Mutating an antibody Fv against an OmpA-like domain

The target was an OmpA-like domain-containing protein from Flavobacteriaceae.

Target sequence: MYFDFDRYNIRKDAAVELAKILVAMEEYPEIVINIESHTDQRGSEEYNEILSAKRAASTRSWLIENGIAVERLTAKGYGESQPLINCNEGDCSDDDHQLNRRSVFLVQE

Starting Fv, numbered sequentially along each chain: VH: EVQLVESGPSLVKPSQTLSLTCSVTGDSFSPSDWNWIRKFPGNKLEFMGYIFDKDLAFYKPSLKSRISITRDTSKNQYFLQLNSVTAEDTATYYCARDVFFLEVGGEAMAYWGQGTSVTVSS VL: DIQMTQTTSSLSASLGDGITISCRASQDISNYLNWYQQKPDGTVKLLIYYASNLQSGVPSRFSGSGSGTDYSLTISNLEQEDIATYFCQQNSSLLYTFGGGTKLEIK

Modelled complex:
Amino acid sequence: MYFDFDRYNIRKDAAVELAKILVAMEEYPEIVINIESHTDQRGSEEYNEILSAKRAASTRSWLIENGIAVERLTAKGYGESQPLINCNEGDCSDDDHQLNRRSVFLVQE
Amino acid sequence: EVQLVESGPSLVKPSQTLSLTCSVTGDSFSPSDWNWIRKFPGNKLEFMGYIFDKDLAFYKPSLKSRISITRDTSKNQYFLQLNSVTAEDTATYYCARDVFFLEVGGEAMAYWGQGTSVTVSS
Amino acid sequence: DIQMTQTTSSLSASLGDGITISCRASQDISNYLNWYQQKPDGTVKLLIYYASNLQSGVPSRFSGSGSGTDYSLTISNLEQEDIATYFCQQNSSLLYTFGGGTKLEIK
């Protein structure tokens, strides 16, 4: 699921994806999800570390408020350190930057 | 109910370190920003920085070289240290805690301490 | 840095009046704007979050509006307790900034 530039709020399209995660977690009550969140490669590493942590926390909070138990969710930000598309040479489109501004869901069990 | 109370010295000498404590009471469940704000004579507010979660600190760039914000979750406290103070650091210091309004994606400082007055003078 | 401007530093109004306080951002902040009230005793409380949402416990005579770079706080039916300084604050970026404040006096 994706975020706008410099934002950590849940977009309308992201809420649709989260609703699918919610249904899966309700169907399989033993599933634990690890949330990993990322930024694009613009701005400082320090700024992006916090921004990604806020993206992960925002994603986790959405699922908790929709009824998922807190112990079933972890959240961690990676800043700009794990891009899908490497943009360090400035060779990225706005769409490429968008692909990097994301949260990823990893099933732990 | 969540309550915040600032504590620390009211008078600090130039070149010393200003150290303030924010004590938090009431139950808090979610990660949020734990802010330090100051008000100068003349009623101008300045955002100084915050600590997010337990260890991710963010600082106003002009203060970054001399500010530190830390947290002790076991005591429900967080701290401001401001090094090398001058008379220009004379202000009322507030701690404030954000609430995340998930429905609209907004965040705002819903809980404030009463403020503590600090004078930097010889 | 996003600069927040409150062009009116003080206002004077009568009990029962309505007033509007303006706040302008140096760039689009997409409604990531909050309003705070600081009483003369120094206590601060949140009034409005995300441009137009009323915080719990705040009287409905307070309202917020605006978009983009231009925002307003409106107070109707002024009461004695509304004597305060009003600050806007943006959190469109992680570096929060405040407006210069507008002091309200009731005559």
């Amino acid at each position: 699921m994706y975020f706008d530039f410099d934002r950590y709020n849940i977009r309308k399209d992201a809420a649709v994806e989260l609703a699918k995660i919610l249904v899966a977690m309700e169907e399989y009550p033993e599933i634990v999800i690890n949330i990993e969140s990322h930024t694009d490669q613009r701005g400082s590493e320090e700024y992006n570390e916090i921004l990604s942590a806020k993206r992960a926390a925002s994603t986790r909070s959405w699922l908790i408020e929709n009824g998922i138990a807190v112990e079933r969710l972890t959240a961690k930000g990676y800043g700009e350190s794990q891009p899908l598309i490497n943009c360090n040479e400035g060779d990225c489109s706005d769409d490429d930057h968008q692909l990097n501004r994301r949260s990823v869901f990893l099933v732990q069990e | 109910e969540v309550q915040l109370v600032e504590s620390g010295p009211s008078l600090v000498k130039p070149s010393q370190t200003l150290s303030l404590t924010c004590s938090v009471t009431g139950d808090s469940f979610s990660p949020s920003d734990w802010n330090w704000i100051r008000k100068f004579p003349g009623n101008k507010l300045e955002f100084m920085g915050y600590i997010f979660d337990k260890d991710l600190a963010f600082y106003k760039p002009s203060l970054k070289s001399r500010i530190s914000i830390t947290r002790d979750t076991s005591k429900n406290q967080y701290f401001l240290q401001l090094n090398s103070v001058t008379a220009e650091d004379t202000a009322t210091y507030y701690c404030a805690r954000d609430v995340f309004f998930l429905e609209v994606g907004g965040e705002a400082m819903a809980y404030w301490g009463q403020g503590t007055s600090v004078t930097v003078s010889s | 840095d996003i600069q927040m401007t409150q062009t009116t530093s003080s206002l004077s109004a009568s009990l029962g009046d309505g007033i509007t306080i303006s706040c302008r951002a140096s760039q689009d902040i997409s409604n990531y704007l909050n309003w705070y009230q600081q009483k003369p005793d120094g206590t601060v409380k949140l009034l409005i979050y995300y441009a137009s949402n009323l915080q719990s416990g705040v009287p409905s005579r307070f309202s917020g509006s605006g978009s983009g770079t231009d925002y307003s706080l409106t107070i109707s039916n002024l009461e004695q307790e509304d004597i305060a300084t009003y600050f806007c604050q943006q959190n469109s970026s992680l570096l929060y900034t405040f407006g210069g404040g507008t002091k309200l006096e009731i005559k």

All structures and effects on binding described here were computed, and none was tested by experiment.

In terms of predicted binding, VL S93N was neither a gain nor a loss relative to the starting Fv, the initial template. This CDR-L3 serine only grazed target D6 and Y47. Asparagine did the same and also brushed target R7, forming no firm contact. The mutation was not kept.

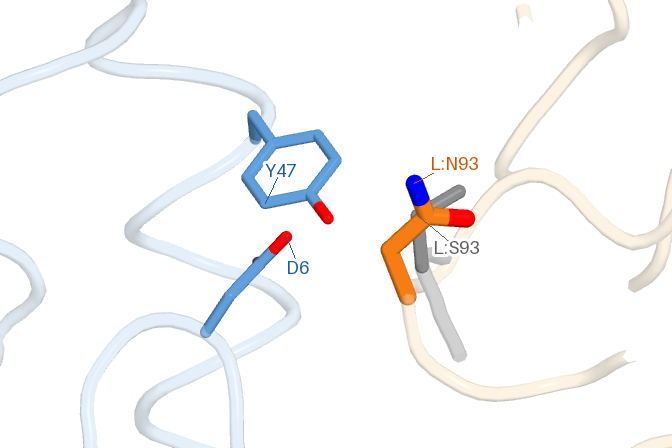
VL S93N beside target D6 and Y47, with the old side chain in gray, the new one in orange and target residues in blue. In every panel, a dashed line is a polar contact in that particular model; the text goes by what most predictions agree on, which may be fewer bonds.

Introducing VH G105Y/VL L94N was predicted to lower binding sharply. VL L94 had rested against target Y47, I50, L51 and K54, while VH G105 in CDR-H3 lay at the edge of target R7 and N9. The variant could not be placed reliably on the target. Losing a hydrophobic anchor or crowding the loop could each explain this, and the template stayed.

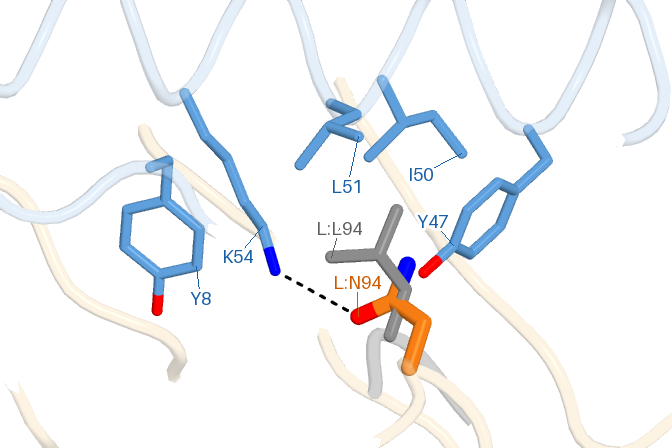
VL L94N with target Y8, Y47, I50, L51 and K54.

The Fv with VH F100H/L102M was a predicted binder comparable to the template. In CDR-H3, H100 lost the phenylalanine's contact with target Y8, while M102 lay against target W62 and E65 instead of S61 and E65. VH E107 gained packing with target Y8 but lost its salt bridge to K54. These exchanges may have balanced out, and neither mutation was adopted.

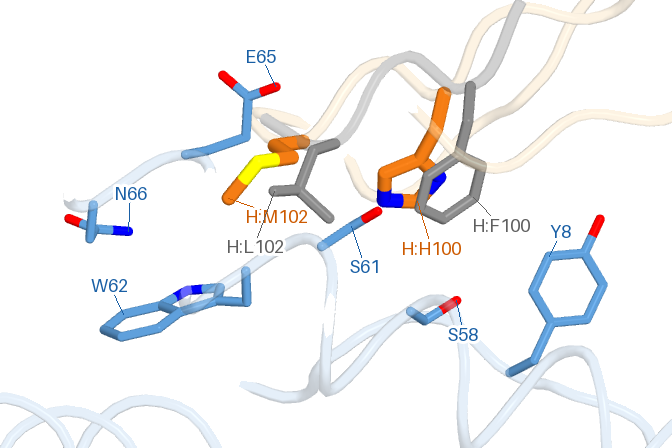
VH F100H/L102M with target Y8, S58, S61, W62, E65 and N66.

With VH F29M/G105V, the complex was expected to form less readily. F29 in CDR-H1 had covered target I64 and V70, a hydrophobic contact that methionine did not maintain. V105 merely skimmed target N9, apparently offering little in return. The template was retained.

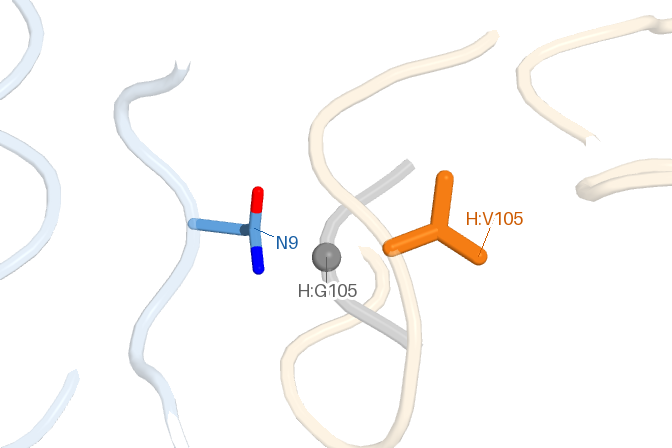
VH G105V beside target N9.

Modeled binding by the VH F52Y/VL S93N variant surpassed that of the template. In CDR-H2, Y52 kept the ring's contacts with target A53 and K54 and added I50. VH L56 also reached target I50, VH G105 made a backbone hydrogen bond to R7, and VH E107 settled against Y8, although VH Y50 left K54. VL N93 remained peripheral and had been neutral alone, so the gain probably came from position 52 or from the combination. This variant became the template.

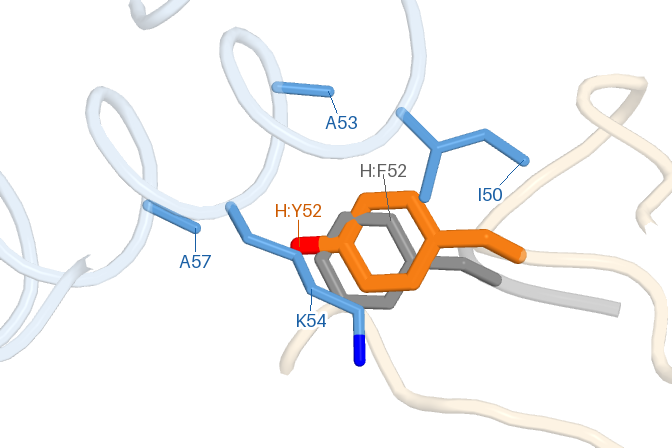
VH F52Y with target I50, A53, K54 and A57.

For predicted binding, VH G106Q was neither a step forward nor a step back. The glycine had scarcely reached target R7, whereas glutamine lay against target Y8 and hydrogen-bonded to it. However, neighboring VH G105 lost its bond to R7, perhaps canceling the benefit. Glycine was kept.

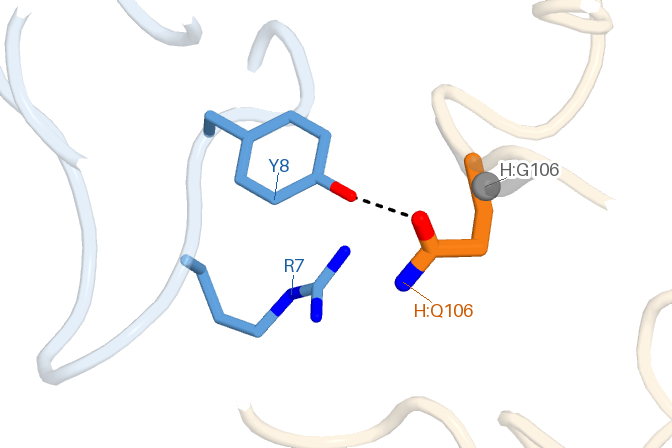
VH G106Q with target R7 and Y8.

Introducing VH Y52N/VL L94R was expected to reduce binding greatly. Both original side chains had pressed against target I50 and K54 on the helix, and without them no dependable complex emerged. Asparagine offers little nonpolar surface, and arginine would bring positive charge toward a hydrophobic patch and a lysine. Either could have been responsible, and both were discarded.

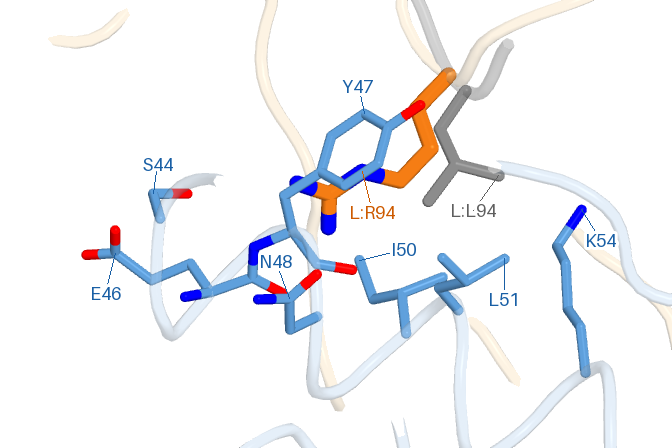
VL L94R laid onto the template's pose, with target residues including Y47, I50, L51 and K54.

The Fv carrying VH Y52R/VL L94F was a far weaker predicted binder than the template. Its position on the target was again uncertain. Arginine at VH 52 may have been repelled by target K54, or phenylalanine may have been too bulky for the space leucine filled among target Y47, I50 and L51. The template stood.

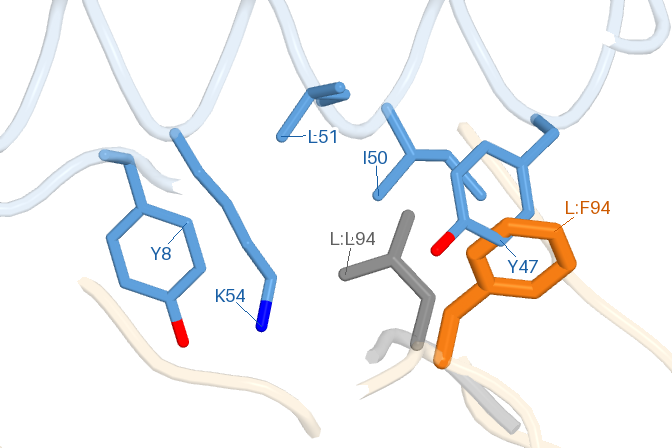
VL L94F laid onto the template's pose, with target Y8, Y47, I50, L51 and K54.

With VH F100I/L102V, the complex was predicted to form much less readily. In the template, F100 contacted target Y8 and S58, and L102 spanned target S61, W62 and E65. Isoleucine held no consistent contact, valine only grazed E65, and VH E107 stopped packing against Y8. These shorter, beta-branched side chains seemed to reach the surface poorly, and were dropped.

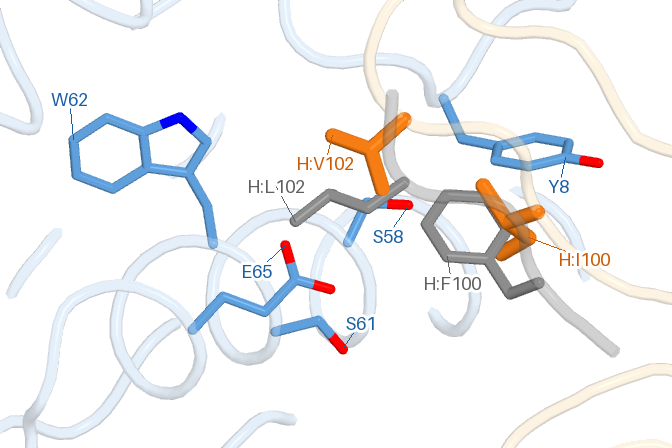
VH F100I/L102V with target Y8, S58, S61, W62 and E65.

Computed binding by the VH F100I/G106P variant trailed far behind that of the template. Neither new residue engaged the target steadily, and VH L102 lost target E65. The CDR-H2 contacts rearranged, with VH Y50 gaining a hydrogen bond to target K54. The recurrence of F100I cast suspicion on isoleucine, but proline could also have distorted a flexible glycine site. Neither was carried forward.

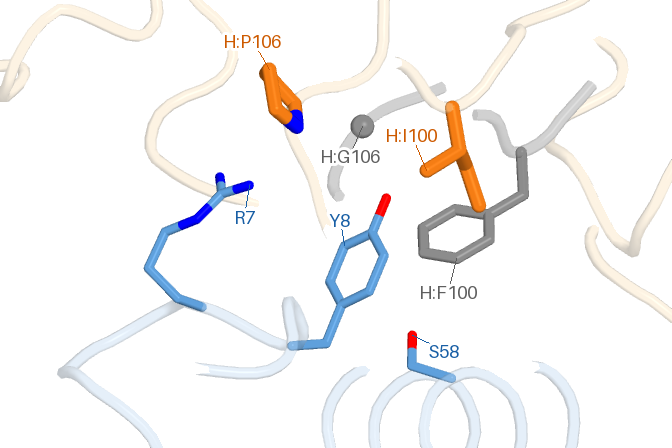
VH F100I/G106P with target R7, Y8 and S58.

In terms of predicted binding, VH F100R/VL Y32K was a large step backward. VH R100 still lay against target Y8 but no longer S58. In CDR-L1, K32 traded the tyrosine's hydrogen bonds to target R7 and N9 for a salt bridge to D6. The Fv shifted, and VH L102 lost target W62 and E65. One new ion pair apparently could not make up for these losses, so the template remained.

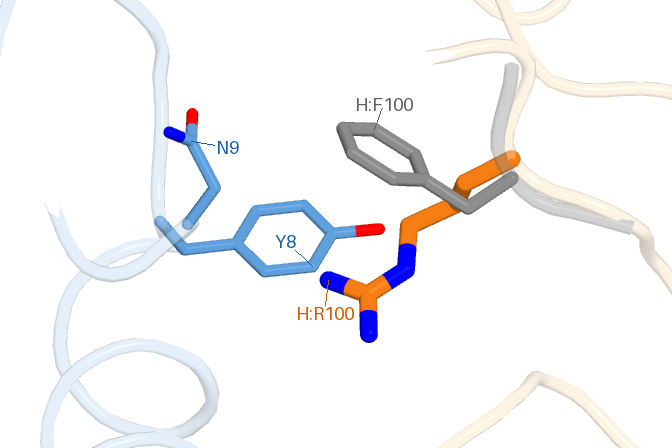
VH F100R with target Y8 and N9, the old binder laid onto the new pose.

Introducing VH E107Y was predicted to raise binding. This CDR-H3 glutamate had formed a salt bridge with target K54 and a hydrogen bond with Y8. Tyrosine gave up both, but nestled against target Y8, K54 and S58 and hydrogen-bonded to S58. The Fv moved, and VH F100 left target Y8 for I10, S61 and W62. A lysine has a long nonpolar stem, and covering it with a ring, together with the reseating of F100, plausibly outweighed the lost charge pair. This variant became the template.

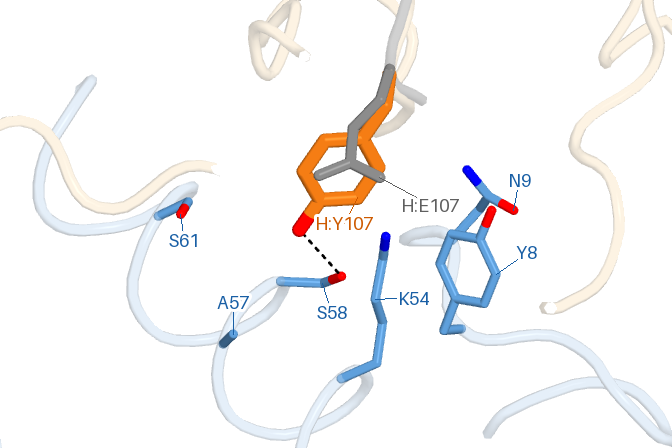
VH E107Y with target Y8, N9, K54, A57, S58 and S61, the old binder laid onto the new pose.

The Fv with VH Y52F/L102P was a stronger predicted binder than the template. Restoring F52 removed a hydrogen bond to the backbone of target I50, but kept packing with I50 and A53 and regained K54. P102 gave up target N66, stayed against W62 and E65, and added a backbone hydrogen bond to W62. Proline may have stiffened CDR-H3 in a suitable shape, although the two contributions could not be separated. Both mutations entered the template.

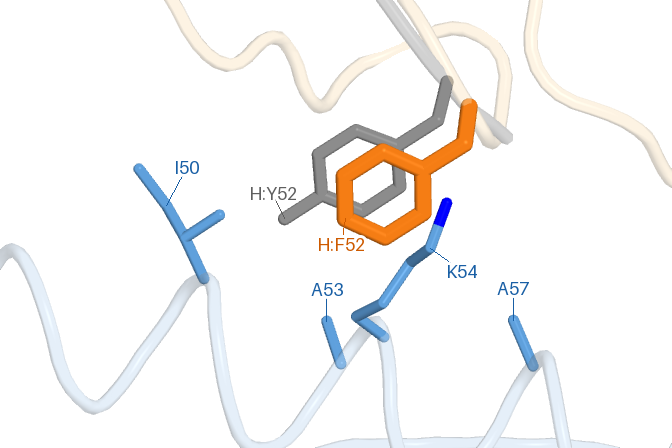
VH Y52F with target I50, A53, K54 and A57.

With VH F58Y/VL Y96R, the complex was expected to form about as readily as before. VH Y58 preserved the CDR-H2 ring's contacts with target Y47 and I50. VL R96 replaced a marginal contact with a hydrogen bond to target Y8, but put positive charge near K54. VH Y107 gained a hydrogen bond to K54, while VL N93 lost the one it had by then formed with target D6. The effects seemed to offset each other, and the template was unchanged.

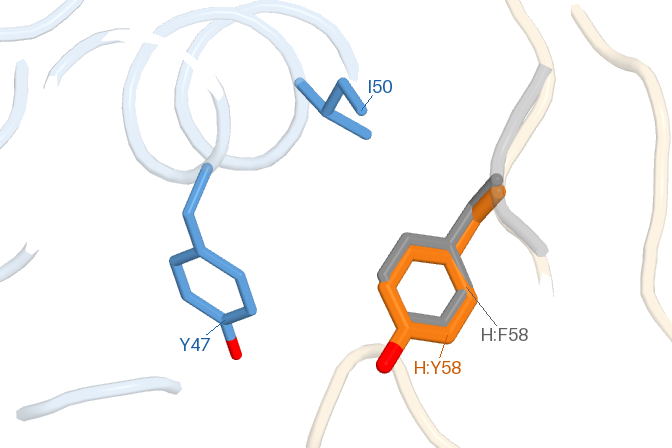
VH F58Y with target Y47 and I50.

Modeled binding by the VL L94N variant fell far short of that of the template. Leucine had contacted target Y8, Y47, I50, L51 and K54. Asparagine packed only against Y47, although it hydrogen-bonded to K54, and VL N93 lost its bond to D6. Because the two side chains are similar in size, this lone mutation suggested that the site needed nonpolar surface. Leucine was retained.

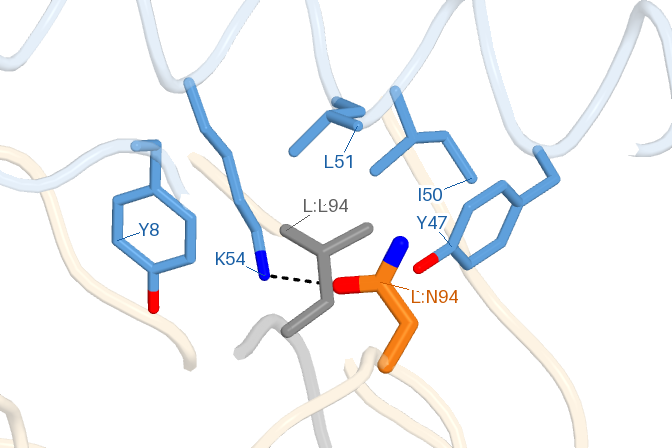
VL L94N with target Y8, Y47, I50, L51 and K54.

For predicted binding, VL N91R was a step backward from the template. The backbone hydrogen bond from this CDR-L3 position to target Y8 survived, but arginine sat close to target K54, and VL N93 again lost D6. Repulsion was a plausible cause, though not a certain one, since VL R96 had been tolerated near the same lysine. The mutation was not kept.

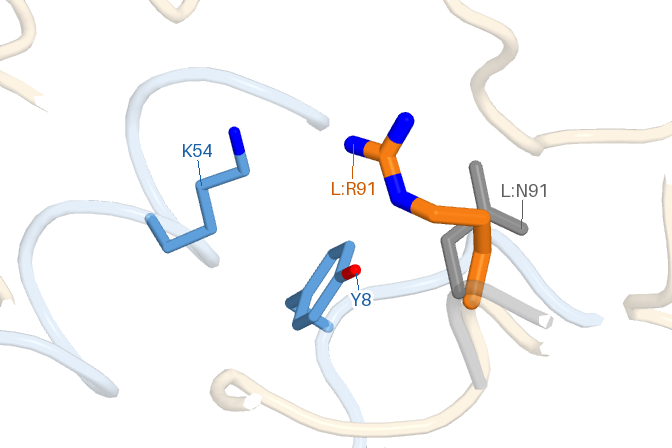
VL N91R with target Y8 and K54.

Introducing VH F100Y/P102G was expected to lower binding substantially. Y100 kept target S61 and W62 and reached E65, but left I10 and S58. G102 lost the proline's hydrogen bond and packing, barely reaching W62. VH Y107 also lost packing with target S58, and VL N93 its backbone bond to Y8. The added hydroxyl may have displaced the ring, or glycine may have loosened the loop. The template was retained.

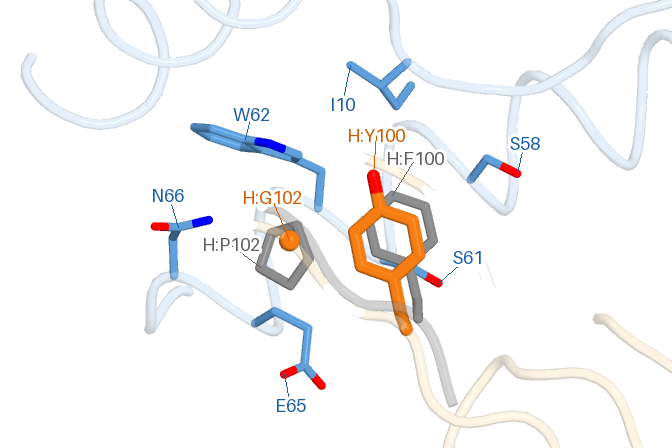
VH F100Y/P102G with target I10, S58, S61, W62, E65 and N66.

The best design overall was therefore the last template, which carried VH L102P/E107Y and VL S93N, with VH 52 back to phenylalanine. Its modeled interface was confident, and its predicted binding far exceeded that of the starting Fv.

Final Fv: VH: EVQLVESGPSLVKPSQTLSLTCSVTGDSFSPSDWNWIRKFPGNKLEFMGYIFDKDLAFYKPSLKSRISITRDTSKNQYFLQLNSVTAEDTATYYCARDVFFPEVGGYAMAYWGQGTSVTVSS VL: DIQMTQTTSSLSASLGDGITISCRASQDISNYLNWYQQKPDGTVKLLIYYASNLQSGVPSRFSGSGSGTDYSLTISNLEQEDIATYFCQQNSNLLYTFGGGTKLEIK

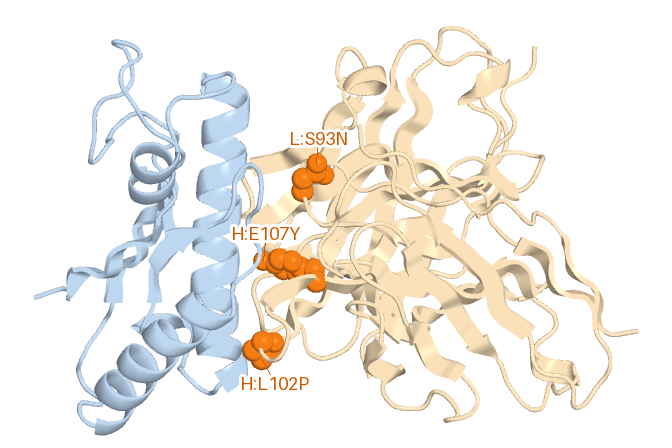
The final complex, with the target in pale blue, the Fv in pale orange and side chains that differ from the start as orange spheres.

Overall, the predictions favored broad nonpolar coverage of the target's helical face. Leucine at VL 94 anchored the patch around target Y47, I50 and L51, flanked by aromatic rings at VH 52 and 58, where phenylalanine and tyrosine were both accommodated. In CDR-H3, tyrosine was preferred to glutamate at VH 107, against target Y8, K54 and S58. The best combination also placed VH F100 against target I10, S58, S61 and W62, and VH P102 against W62 and E65.

Polar contacts completed the modeled interface. VL D28, S30, Y32, N91 and N93 and VH G105 hydrogen-bonded to the target loop from D6 to I10, often through backbone atoms, while VH D33 and K64 formed salt bridges with target K54 and E46. The predictions argued most clearly against replacing the leucine at VL 94, especially with a polar residue, and against arginine at VL 91 near target K54. With less certainty, because these mutations came in pairs, they disfavored losing the ring at VH 52 or VL 32, isoleucine or arginine at VH 100, valine or glycine at VH 102, and larger side chains at VH 105.